# Designing an Fv against the zinc metalloprotease FtsH

The target is the ATP-dependent zinc metalloprotease FtsH from Enterobacteriaceae, in the stretch shown here.

Target sequence: MASESNGRKVDYSTFLQEVNNDQVREARINGREINVTKKDSNRYTTYIPVQDPKLLDNLLTKNVKVVGEPPEEPLEHHHHHH

Starting design, an antibody Fv with VH and VL chains: VH: QVQLVQSGAEVKKPGASVKVSCKASGYTSTRDPVNWVRQAPGQGLEWMGLITPNSGKTNYAQKLQGRVTMTTDTSTSTAYMELRSLRSDDTAVYYCARHDYDSINEYWGQGTLVTVSS VL: DIQMTQSPSSLSASVGDRVTITCKASQNINDDLGWYQQKPGKAPKRLIYSASTLQSGVPSRFSGSGSGTEFTLTISNLQPEDFATYYCQQTLNNIYTFGQGTKLEIK

In silico complex, binder last:
Amino acid sequence: MASESNGRKVDYSTFLQEVNNDQVREARINGREINVTKKDSNRYTTYIPVQDPKLLDNLLTKNVKVVGEPPEEPLEHHHHHH
Amino acid sequence: QVQLVQSGAEVKKPGASVKVSCKASGYTSTRDPVNWVRQAPGQGLEWMGLITPNSGKTNYAQKLQGRVTMTTDTSTSTAYMELRSLRSDDTAVYYCARHDYDSINEYWGQGTLVTVSS
Amino acid sequence: DIQMTQSPSSLSASVGDRVTITCKASQNINDDLGWYQQKPGKAPKRLIYSASTLQSGVPSRFSGSGSGTEFTLTISNLQPEDFATYYCQQTLNNIYTFGQGTKLEIK
Repeated sequence: MASESNGRKVDYSTFLQEVNNDQVREARINGREINVTKKDSNRYTTYIPVQDPKLLDNLLTKNVKVVGEPPEEPLEHHHHHH
Repeated sequence: QVQLVQSGAEVKKPGASVKVSCKASGYTSTRDPVNWVRQAPGQGLEWMGLITPNSGKTNYAQKLQGRVTMTTDTSTSTAYMELRSLRSDDTAVYYCARHDYDSINEYWGQGTLVTVSS
Repeated sequence: DIQMTQSPSSLSASVGDRVTITCKASQNINDDLGWYQQKPGKAPKRLIYSASTLQSGVPSRFSGSGSGTEFTLTISNLQPEDFATYYCQQTLNNIYTFGQGTKLEIK
């Protein structure tokens, strides 16, 4: 599961503002985590803090590409690989 | 491969308008914005604005607000930039640039020289 | 609109040198910054996006760093093909801005 080399964390409210401003290209949703790609190629992660029943409708209305991903199983430290 | 081909050079008088076209060949997504950038002779790059084809939403540099209109025709994969009320300091090479999410590349047209002179 | 200030405006260097170009933003732009290279008579080429991510096909001697208001492009082991003009561009919001450019010349 890895974070990308530029995987910064962004507040959910900032993510919503960027969706409303047509800055978001793709949202990859993994449980409560969203991996966001902006239209300028920039990427970040945001976390859904509470249930947001309007999120999907808003994303689709703004023509954001939405991809669902199943949550990864817990990954552990080096010794626990598993 | 994606290629952006722009319309040919133009010579205009002050007060006229110019409309530059930018046609994409190859695969492109209507979610990816088309940027317009100009460069006056011997000067740096100036971002003019962008348009997102699928929504038609535009954003313009404050300096150009009111004089510029950007549009797209998704059926022909062509973007247009119109600049009105031309002045001599609008003489520049005008570029289109297109962000391609799938290849994570940015493609640029060859540039269109617009000369504004009396 | 957010202003981007590059320094230096020009510099001279030799093949094999390491050079550094700095870009300052008038406000916090997070890491929404790209670096571009332009050779005479050619369209610009994006080298770096997200402040530090190399575009595919760009040599690893190019590197970007910084966040917030101050950003740096570093070119190590300078090659003959690297002599060009370099621009930063901020893309924080839907209004983008280029820096004024840095001309890198062969000494």

Structures and outcomes alike are computed, not measured: they come from a model's view of how well each interface holds together. Residues are numbered sequentially along each chain.

## VH Pro33Asp

Can a charged residue do more than proline at position 33 in CDR-H1? In the starting design, which serves as the first reference, VH Pro33 rests against target Lys39. The mutation puts an acid in front of that lysine.

Result: predicted affinity increases, and this design becomes the new reference. VH Asp33 forms a salt bridge with target Lys39, while nearby VH Arg31 loses its packing against target Lys65. The likely reason is charge: an acid suits a lysine better than proline's small nonpolar ring does.

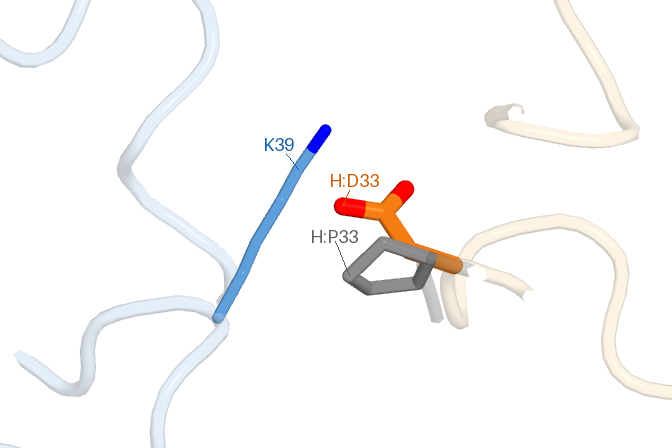
VH Pro33Asp beside target Lys39, with the old side chain in gray, the new one in orange and the target in blue. Each close-up shows one of several predicted models, with close polar atoms joined by dashes; the text goes by what most predictions agree on, which may be fewer bonds.

## VL Leu92Glu

What happens when a greasy residue in CDR-L3 becomes an acidic one? VL Leu92 meets the target through its backbone, which hydrogen-bonds to target Gln23. The mutation changes only the side chain.

Result: the prediction barely moves, and the reference stays. VL Glu92 keeps the same backbone hydrogen bond to Gln23, and VH Arg31 again packs against target Lys65. Since the contact here belongs to the backbone, the identity of the side chain probably matters little.

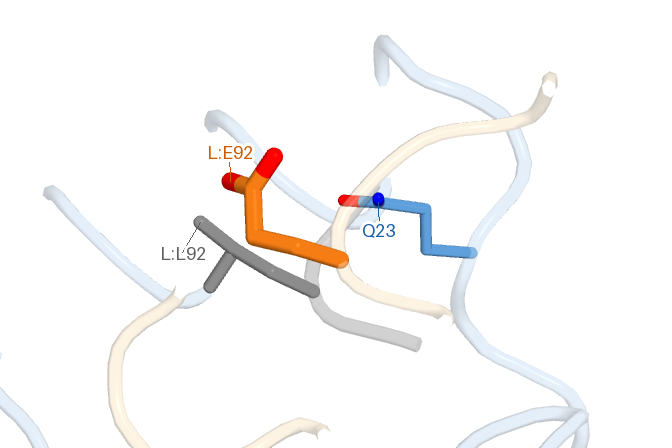
VL Leu92Glu, drawn with target Gln23.

## VH Thr52Ser + Tyr101Lys

Can two VH loops be altered together? Thr52, in CDR-H2, hydrogen-bonds to target Lys39. Tyr101, in CDR-H3, lies against target Arg25, Glu26 and Thr37 and hydrogen-bonds to Glu26. The design shortens the first side chain slightly and replaces the aromatic ring of the second with a flexible positive chain.

Result: this one finishes level with the reference in the prediction, so nothing is carried forward. VH Ser52 has almost no contact left with Lys39, and VH Lys101 keeps only a backbone hydrogen bond to Arg25. Elsewhere, VH His99 gains a hydrogen bond to the backbone of Lys39, while VH Lys57 no longer packs against Asp22. Gains and losses may offset each other, but the pair cannot be separated.

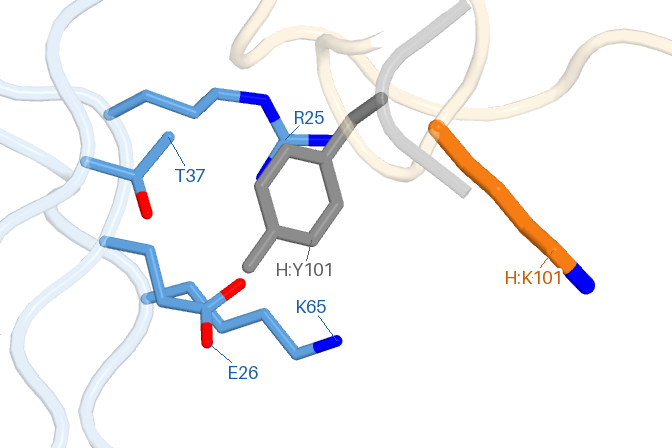
VH Tyr101Lys, drawn with target Arg25, Glu26, Thr37 and Lys65.

## VL Asn93Tyr

Does a large aromatic side chain help at the edge of CDR-L3? VL Asn93 has only a marginal contact with target Gln23. Tyrosine offers far more surface.

Result: predicted affinity is essentially unchanged, and the reference stays. VL Tyr93 now lies against target Asn21, and VH Arg31 regains its packing on Lys65. Extra contact with a small polar residue may simply be worth little here.

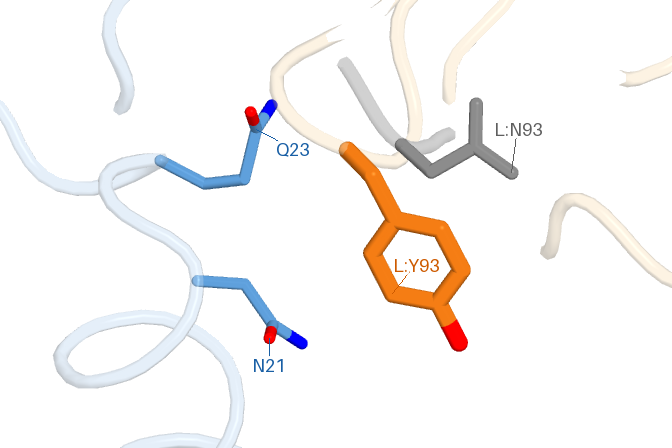
VL Asn93Tyr, drawn with target Asn21 and Gln23.

## VH Tyr101Asn

What if the CDR-H3 tyrosine gives way to a compact polar residue? In the reference, VH Tyr101 covers target Arg25, Glu26 and Thr37 and hydrogen-bonds to Glu26. Asparagine gives up the ring and much of that reach.

Result: predicted affinity increases by a wide margin, and this design is the new reference. VH Asn101 packs against Arg25 and hydrogen-bonds to Ser41 and to the backbone of Lys39. Its neighbor VH Asp102 now forms a salt bridge with Arg25, despite lying near the acidic Glu26. A plausible reading is that the smaller side chain leaves room for Asp102 to pair with the arginine.

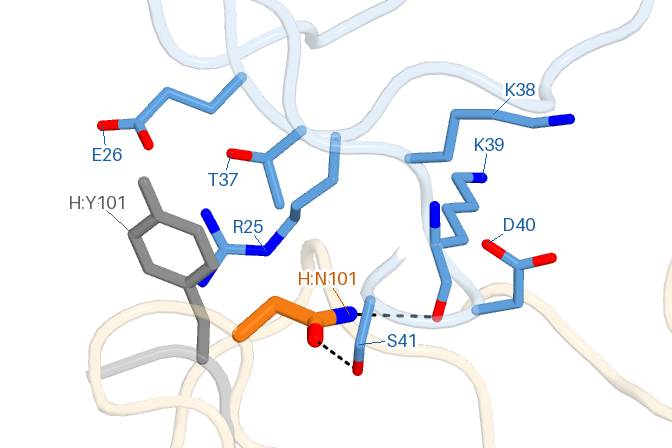
VH Tyr101Asn, drawn with target Arg25, Glu26, Thr37, Lys38, Lys39, Asp40 and Ser41.

## VH Ser55Arg + VL Asn94His

Can both chains reach further at the rim? VH Ser55, in CDR-H2, only grazes target Asn63. VL Asn94, in CDR-L3, hydrogen-bonds to the backbone of target Asn21. The design installs a long positive side chain at the first position and an aromatic, polar one at the second.

Result: the design comes out behind in the prediction, and the reference stays. The new contacts look generous: VH Arg55 forms a salt bridge with target Asp22, and VL His94 hydrogen-bonds to the backbones of Asn21 and Asp22 and packs against Asp22 and Gln23. But Arg55 also crowds target Lys62, a like charge, and VH Asn101 loses its packing on Arg25. Either could contribute to the drop, and the design does not show which mutation is responsible.

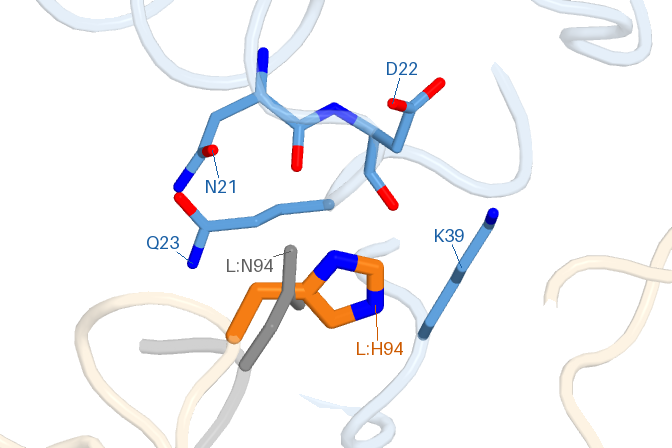
VL Asn94His, drawn with target Asn21, Asp22, Gln23 and Lys39.

## VH Asp102Tyr

How much rests on the acid in CDR-H3? VH Asp102 forms salt bridges with target Arg25 and Lys65, with target Glu26 nearby as an unfavorable neighbor. Tyrosine removes the charge and adds an aromatic ring.

Result: predicted affinity decreases sharply, and the mutation is dropped. VH Tyr102 finds no lasting contact with the target. VH Asn101 also loses its hydrogen bond to the backbone of Lys39, and VH Ile104 its packing against Ser41. The loss of a negative charge between two positive residues is the likeliest cause.

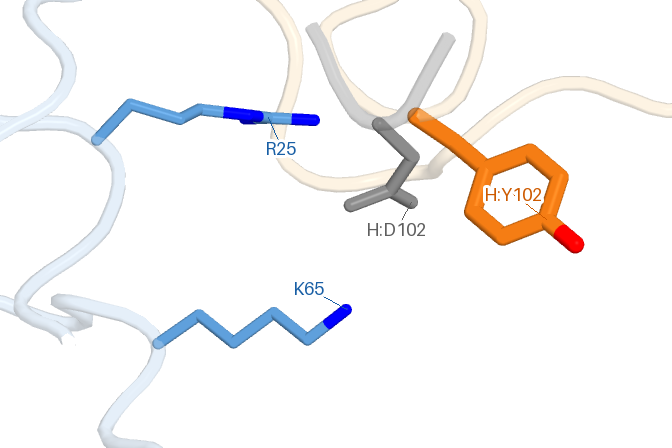
VH Asp102Tyr, drawn with target Arg25 and Lys65.

## VH Arg31Pro

Is an arginine in CDR-H1 a liability beside a basic patch? VH Arg31 packs against target Arg25 and Lys65, both positive like itself, and hydrogen-bonds to the backbone of target Asn63. Proline removes the charge along with the long side chain.

Result: the design falls far behind the reference, which stays in place. VH Pro31 makes no steady contact, and the modelled binding pose shifts. VH Asn101 loses its hydrogen bonds to Ser41 and the backbone of Lys39. Arginine's reach and hydrogen bonding probably outweigh its awkward charge, since proline can supply neither.

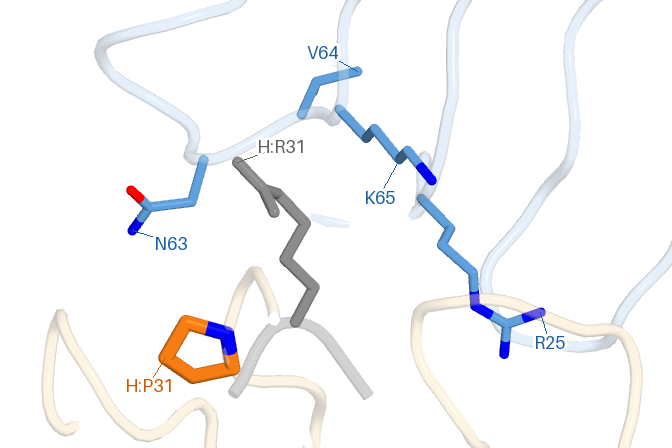
VH Arg31Pro, drawn with target Arg25, Asn63, Val64 and Lys65.

## VH Thr28Ile + VL Ser50Gln

Can a longer polar side chain in CDR-L2 find more of the target, alongside a greasier residue in CDR-H1? VH Thr28 has no steady target contact. VL Ser50 packs against target Asn42 and hydrogen-bonds to it.

Result: the design comes out ahead in the prediction and becomes the new reference. VH Ile28 still touches nothing steadily. VL Gln50 hydrogen-bonds to Asn42 through its own backbone, packs against Asn42 and Arg43, and hydrogen-bonds to the backbone of Arg43 through its side chain. The added reach of glutamine is a reasonable explanation, although the two mutations were not tested apart.

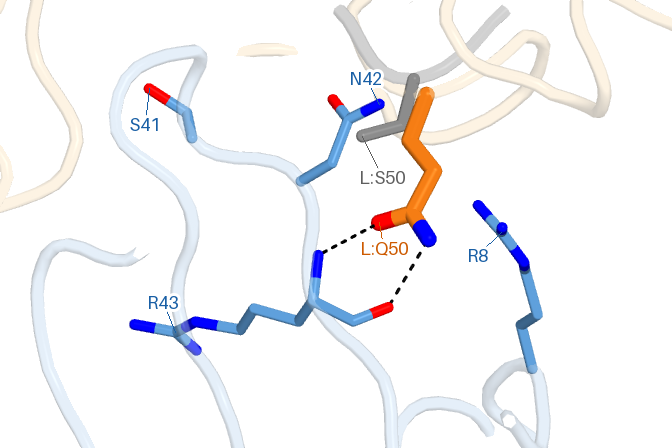
VL Ser50Gln, drawn with target Arg8, Ser41, Asn42 and Arg43.

## VH Asn101Tyr

With the other changes in place, does the original CDR-H3 tyrosine fit again? VH Asn101 packs against target Arg25 and hydrogen-bonds to Ser41 and the backbone of Lys39. This mutation restores the starting residue.

Result: predicted affinity decreases, so asparagine stays in the reference. VH Tyr101 recovers its contacts with Arg25, Glu26 and Thr37, but VH Asp102 loses its salt bridges with Arg25 and Lys65. The bulky ring seems to cost more through its neighbor than it earns itself.

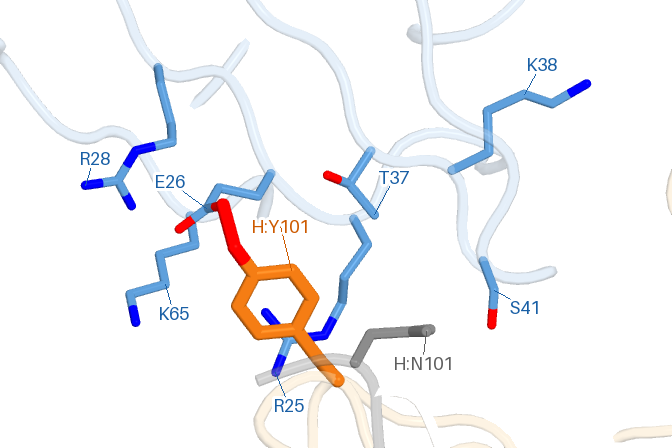
VH Asn101Tyr, drawn with target Arg25, Glu26, Arg28, Thr37, Lys38, Ser41 and Lys65.

## VL Gln50Asn

Does the length of the CDR-L2 amide matter? VL Gln50 engages target Asn42 and Arg43, including a side-chain hydrogen bond to the backbone of Arg43. Asparagine keeps the chemistry but is one carbon shorter.

Result: the shorter amide ranks below the reference, which stays. VL Asn50 hydrogen-bonds to Asn42 with both backbone and side chain, but its contacts with Arg43 are gone. Reach toward Arg43 is probably what is missed.

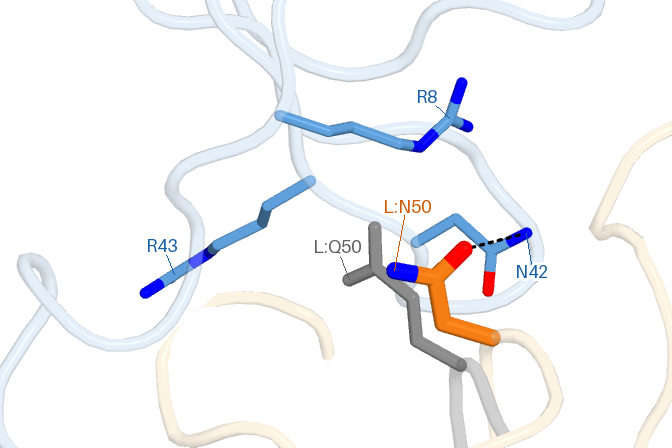
VL Gln50Asn, drawn with target Arg8, Asn42 and Arg43.

## VL Asp32Phe

Could an aromatic residue replace the acid in CDR-L1? VL Asp32 forms a salt bridge with target Lys38 and hydrogen-bonds to Asn42, though the like-charged Asp40 is close by. Phenylalanine would end that repulsion and the attraction together.

Result: predicted affinity drops heavily, and the reference stays. VL Phe32 packs against Lys38 and Asn42, and VL Arg46 loses its hydrogen bond to the backbone of Asp40. Packing from a nonpolar ring likely cannot repay the lost charge pairing and hydrogen bond.

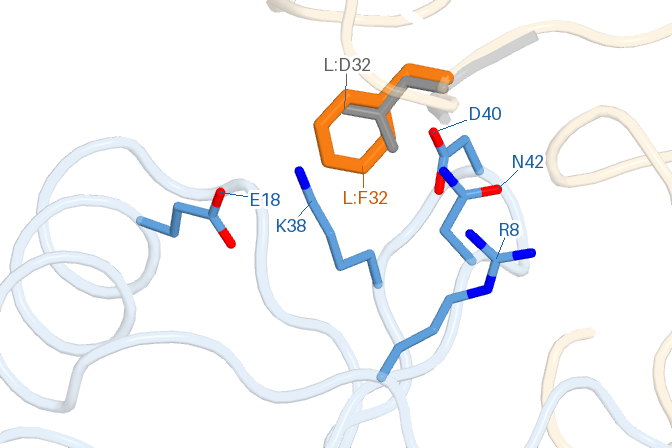
VL Asp32Phe, drawn with target Arg8, Glu18, Lys38, Asp40 and Asn42.

## VH Ser29Asp

Does target Arg25 have use for another acid? VH Ser29, in CDR-H1, makes only slight contact with it. Aspartate brings a negative charge within range.

Result: there is no real change in the prediction, and the reference stays. VH Asp29 does form a salt bridge with Arg25 and packs against it. Because VH Asp32 and Asp102 already pair with that arginine, a third acid may add little.

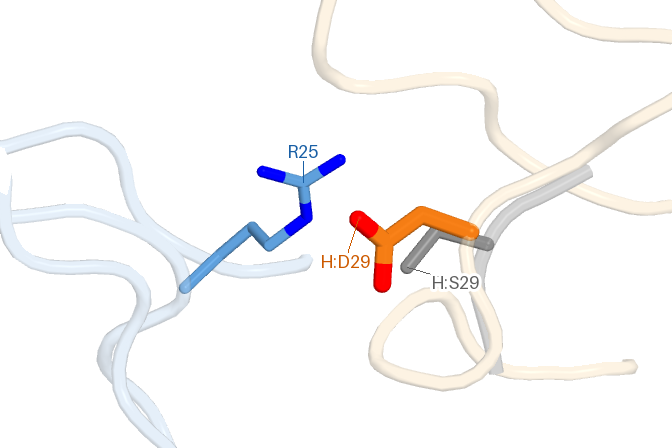
VH Ser29Asp, drawn with target Arg25.

## VL Gln50Leu

Is it glutamine's size or its polarity that counts in CDR-L2? VL Gln50 packs against target Asn42 and Arg43 and hydrogen-bonds to both, using its side chain for the backbone of Arg43. Leucine is of broadly similar size but cannot hydrogen-bond through its side chain.

Result: the design lands far below the reference, which stays. VL Leu50 keeps the backbone hydrogen bond and packing at Asn42, but loses Arg43, and VL Arg46 loses its hydrogen bond to the backbone of Asp40. A nonpolar side chain appears poorly suited to these polar surroundings.

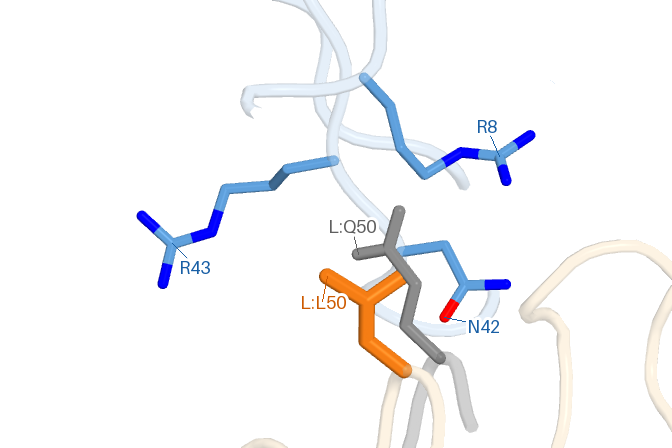
VL Gln50Leu, drawn with target Arg8, Asn42 and Arg43.

## VL Asn30Tyr

Can tyrosine build a contact from the edge of CDR-L1? VL Asn30 only brushes target Arg8. The larger aromatic side chain could cover more of it.

Result: the design comes out behind in the prediction, and asparagine is kept. VL Tyr30 has the same slight contact with Arg8 as before. The contacts do not explain the decrease.

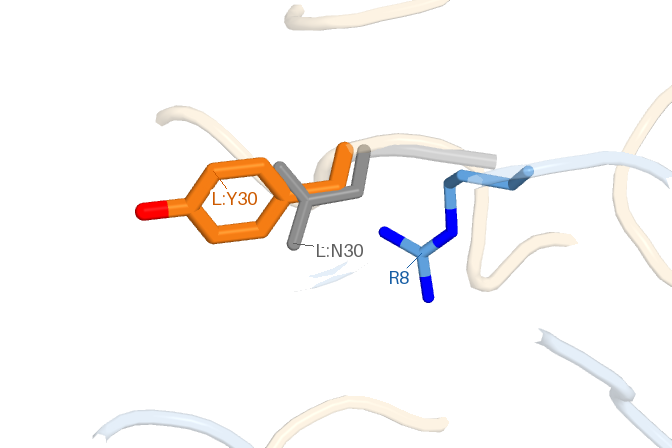
VL Asn30Tyr, drawn with target Arg8.

## VH Asn101Leu

Does the central CDR-H3 position need a polar side chain? VH Asn101 packs against target Arg25 and hydrogen-bonds to Ser41 and the backbone of Lys39. Leucine can pack but cannot replace those side-chain hydrogen bonds.

Result: the two designs are on a par in the prediction, and the reference stays. VH Leu101 packs against Arg25, Lys39 and Ser41, while VH Ile104 loses its packing on Ser41. Leucine's packing may make up for the lost hydrogen bonds, and VH Asp102 keeps its salt bridges beside this side chain, which is also smaller than tyrosine.

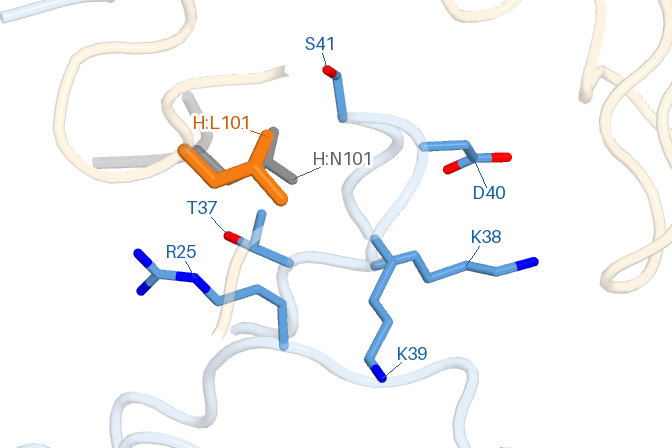
VH Asn101Leu, drawn with target Arg25, Thr37, Lys38, Lys39, Asp40 and Ser41.

## VH His99Phe + VL Asp32Phe

Would aromatic residues on both chains support each other? VH His99, in CDR-H3, hydrogen-bonds to the backbone of target Lys39. VL Asp32 holds Lys38 by a salt bridge and Asn42 by a hydrogen bond, with Asp40 close by. Both become phenylalanine.

Result: predicted affinity decreases steeply, and the reference stays. VH Phe99 packs against Asp40, and VL Phe32 against Arg8, Lys38 and Asn42, but the polar contacts of both original side chains are gone. VL Asp32Phe is already very costly alone, so the share due to VH His99Phe remains unclear.

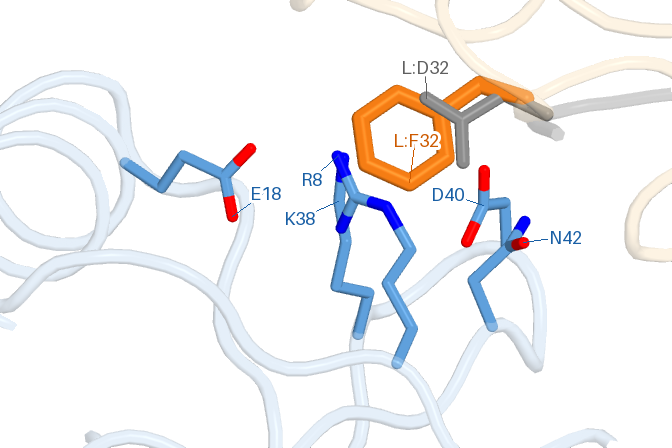
VL Asp32Phe from the double mutant, drawn with target Arg8, Glu18, Lys38, Asp40 and Asn42.

## The final design

The overall best is the design carrying VH Thr28Ile, Pro33Asp and Tyr101Asn with VL Ser50Gln. It is predicted to be far better than the starting design, with a confidently modelled interface.

Final design: VH: QVQLVQSGAEVKKPGASVKVSCKASGYISTRDDVNWVRQAPGQGLEWMGLITPNSGKTNYAQKLQGRVTMTTDTSTSTAYMELRSLRSDDTAVYYCARHDNDSINEYWGQGTLVTVSS VL: DIQMTQSPSSLSASVGDRVTITCKASQNINDDLGWYQQKPGKAPKRLIYQASTLQSGVPSRFSGSGSGTEFTLTISNLQPEDFATYYCQQTLNNIYTFGQGTKLEIK

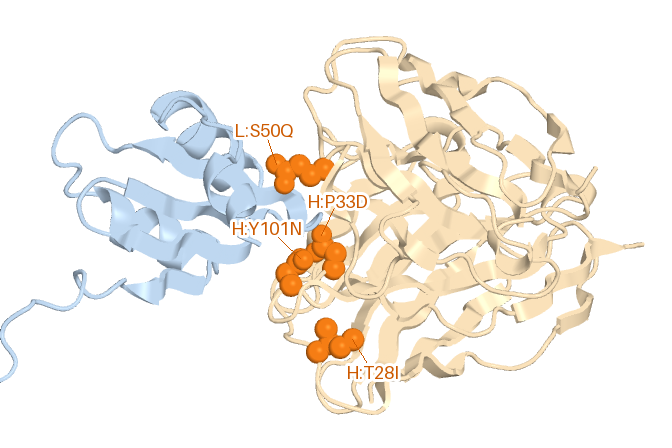
The whole final complex, with the target in pale blue, the binder in pale orange and the side chains that differ from the start as orange spheres.

## What this target wants from a binder

The predictions favor acids placed against the target's basic residues. VH Asp33 pairs with Lys39, VH Asp102 with Arg25 and Lys65, and VL Asp32 with Lys38. Replacing either of the last two with an aromatic residue is predicted to be very costly. More acid is not always better, though: another one facing Arg25, at VH 29, changes nothing.

At VH 101, the predictions favor a side chain smaller than tyrosine. Asparagine and leucine do equally well, so hydrogen bonding is not essential there; leaving Asp102 free to pair fits both results. VH 31 favors arginine over proline, even beside positive neighbors.

At VL 50, glutamine is favored over asparagine and leucine, which points to a side chain both long and polar, able to reach Arg43. Its advantage over the original serine is less certain, because that change came together with VH Thr28Ile.

At the rim, added contact is a poor guide. Tyrosine at VL 93 gains nothing, tyrosine at VL 30 does harm, and the pair VH Ser55Arg and VL Asn94His loses ground despite a new salt bridge. What to avoid, then, is trading a paired charge for an aromatic ring, crowding Asp102, or counting contacts without asking whether their chemistry suits this polar, highly charged surface.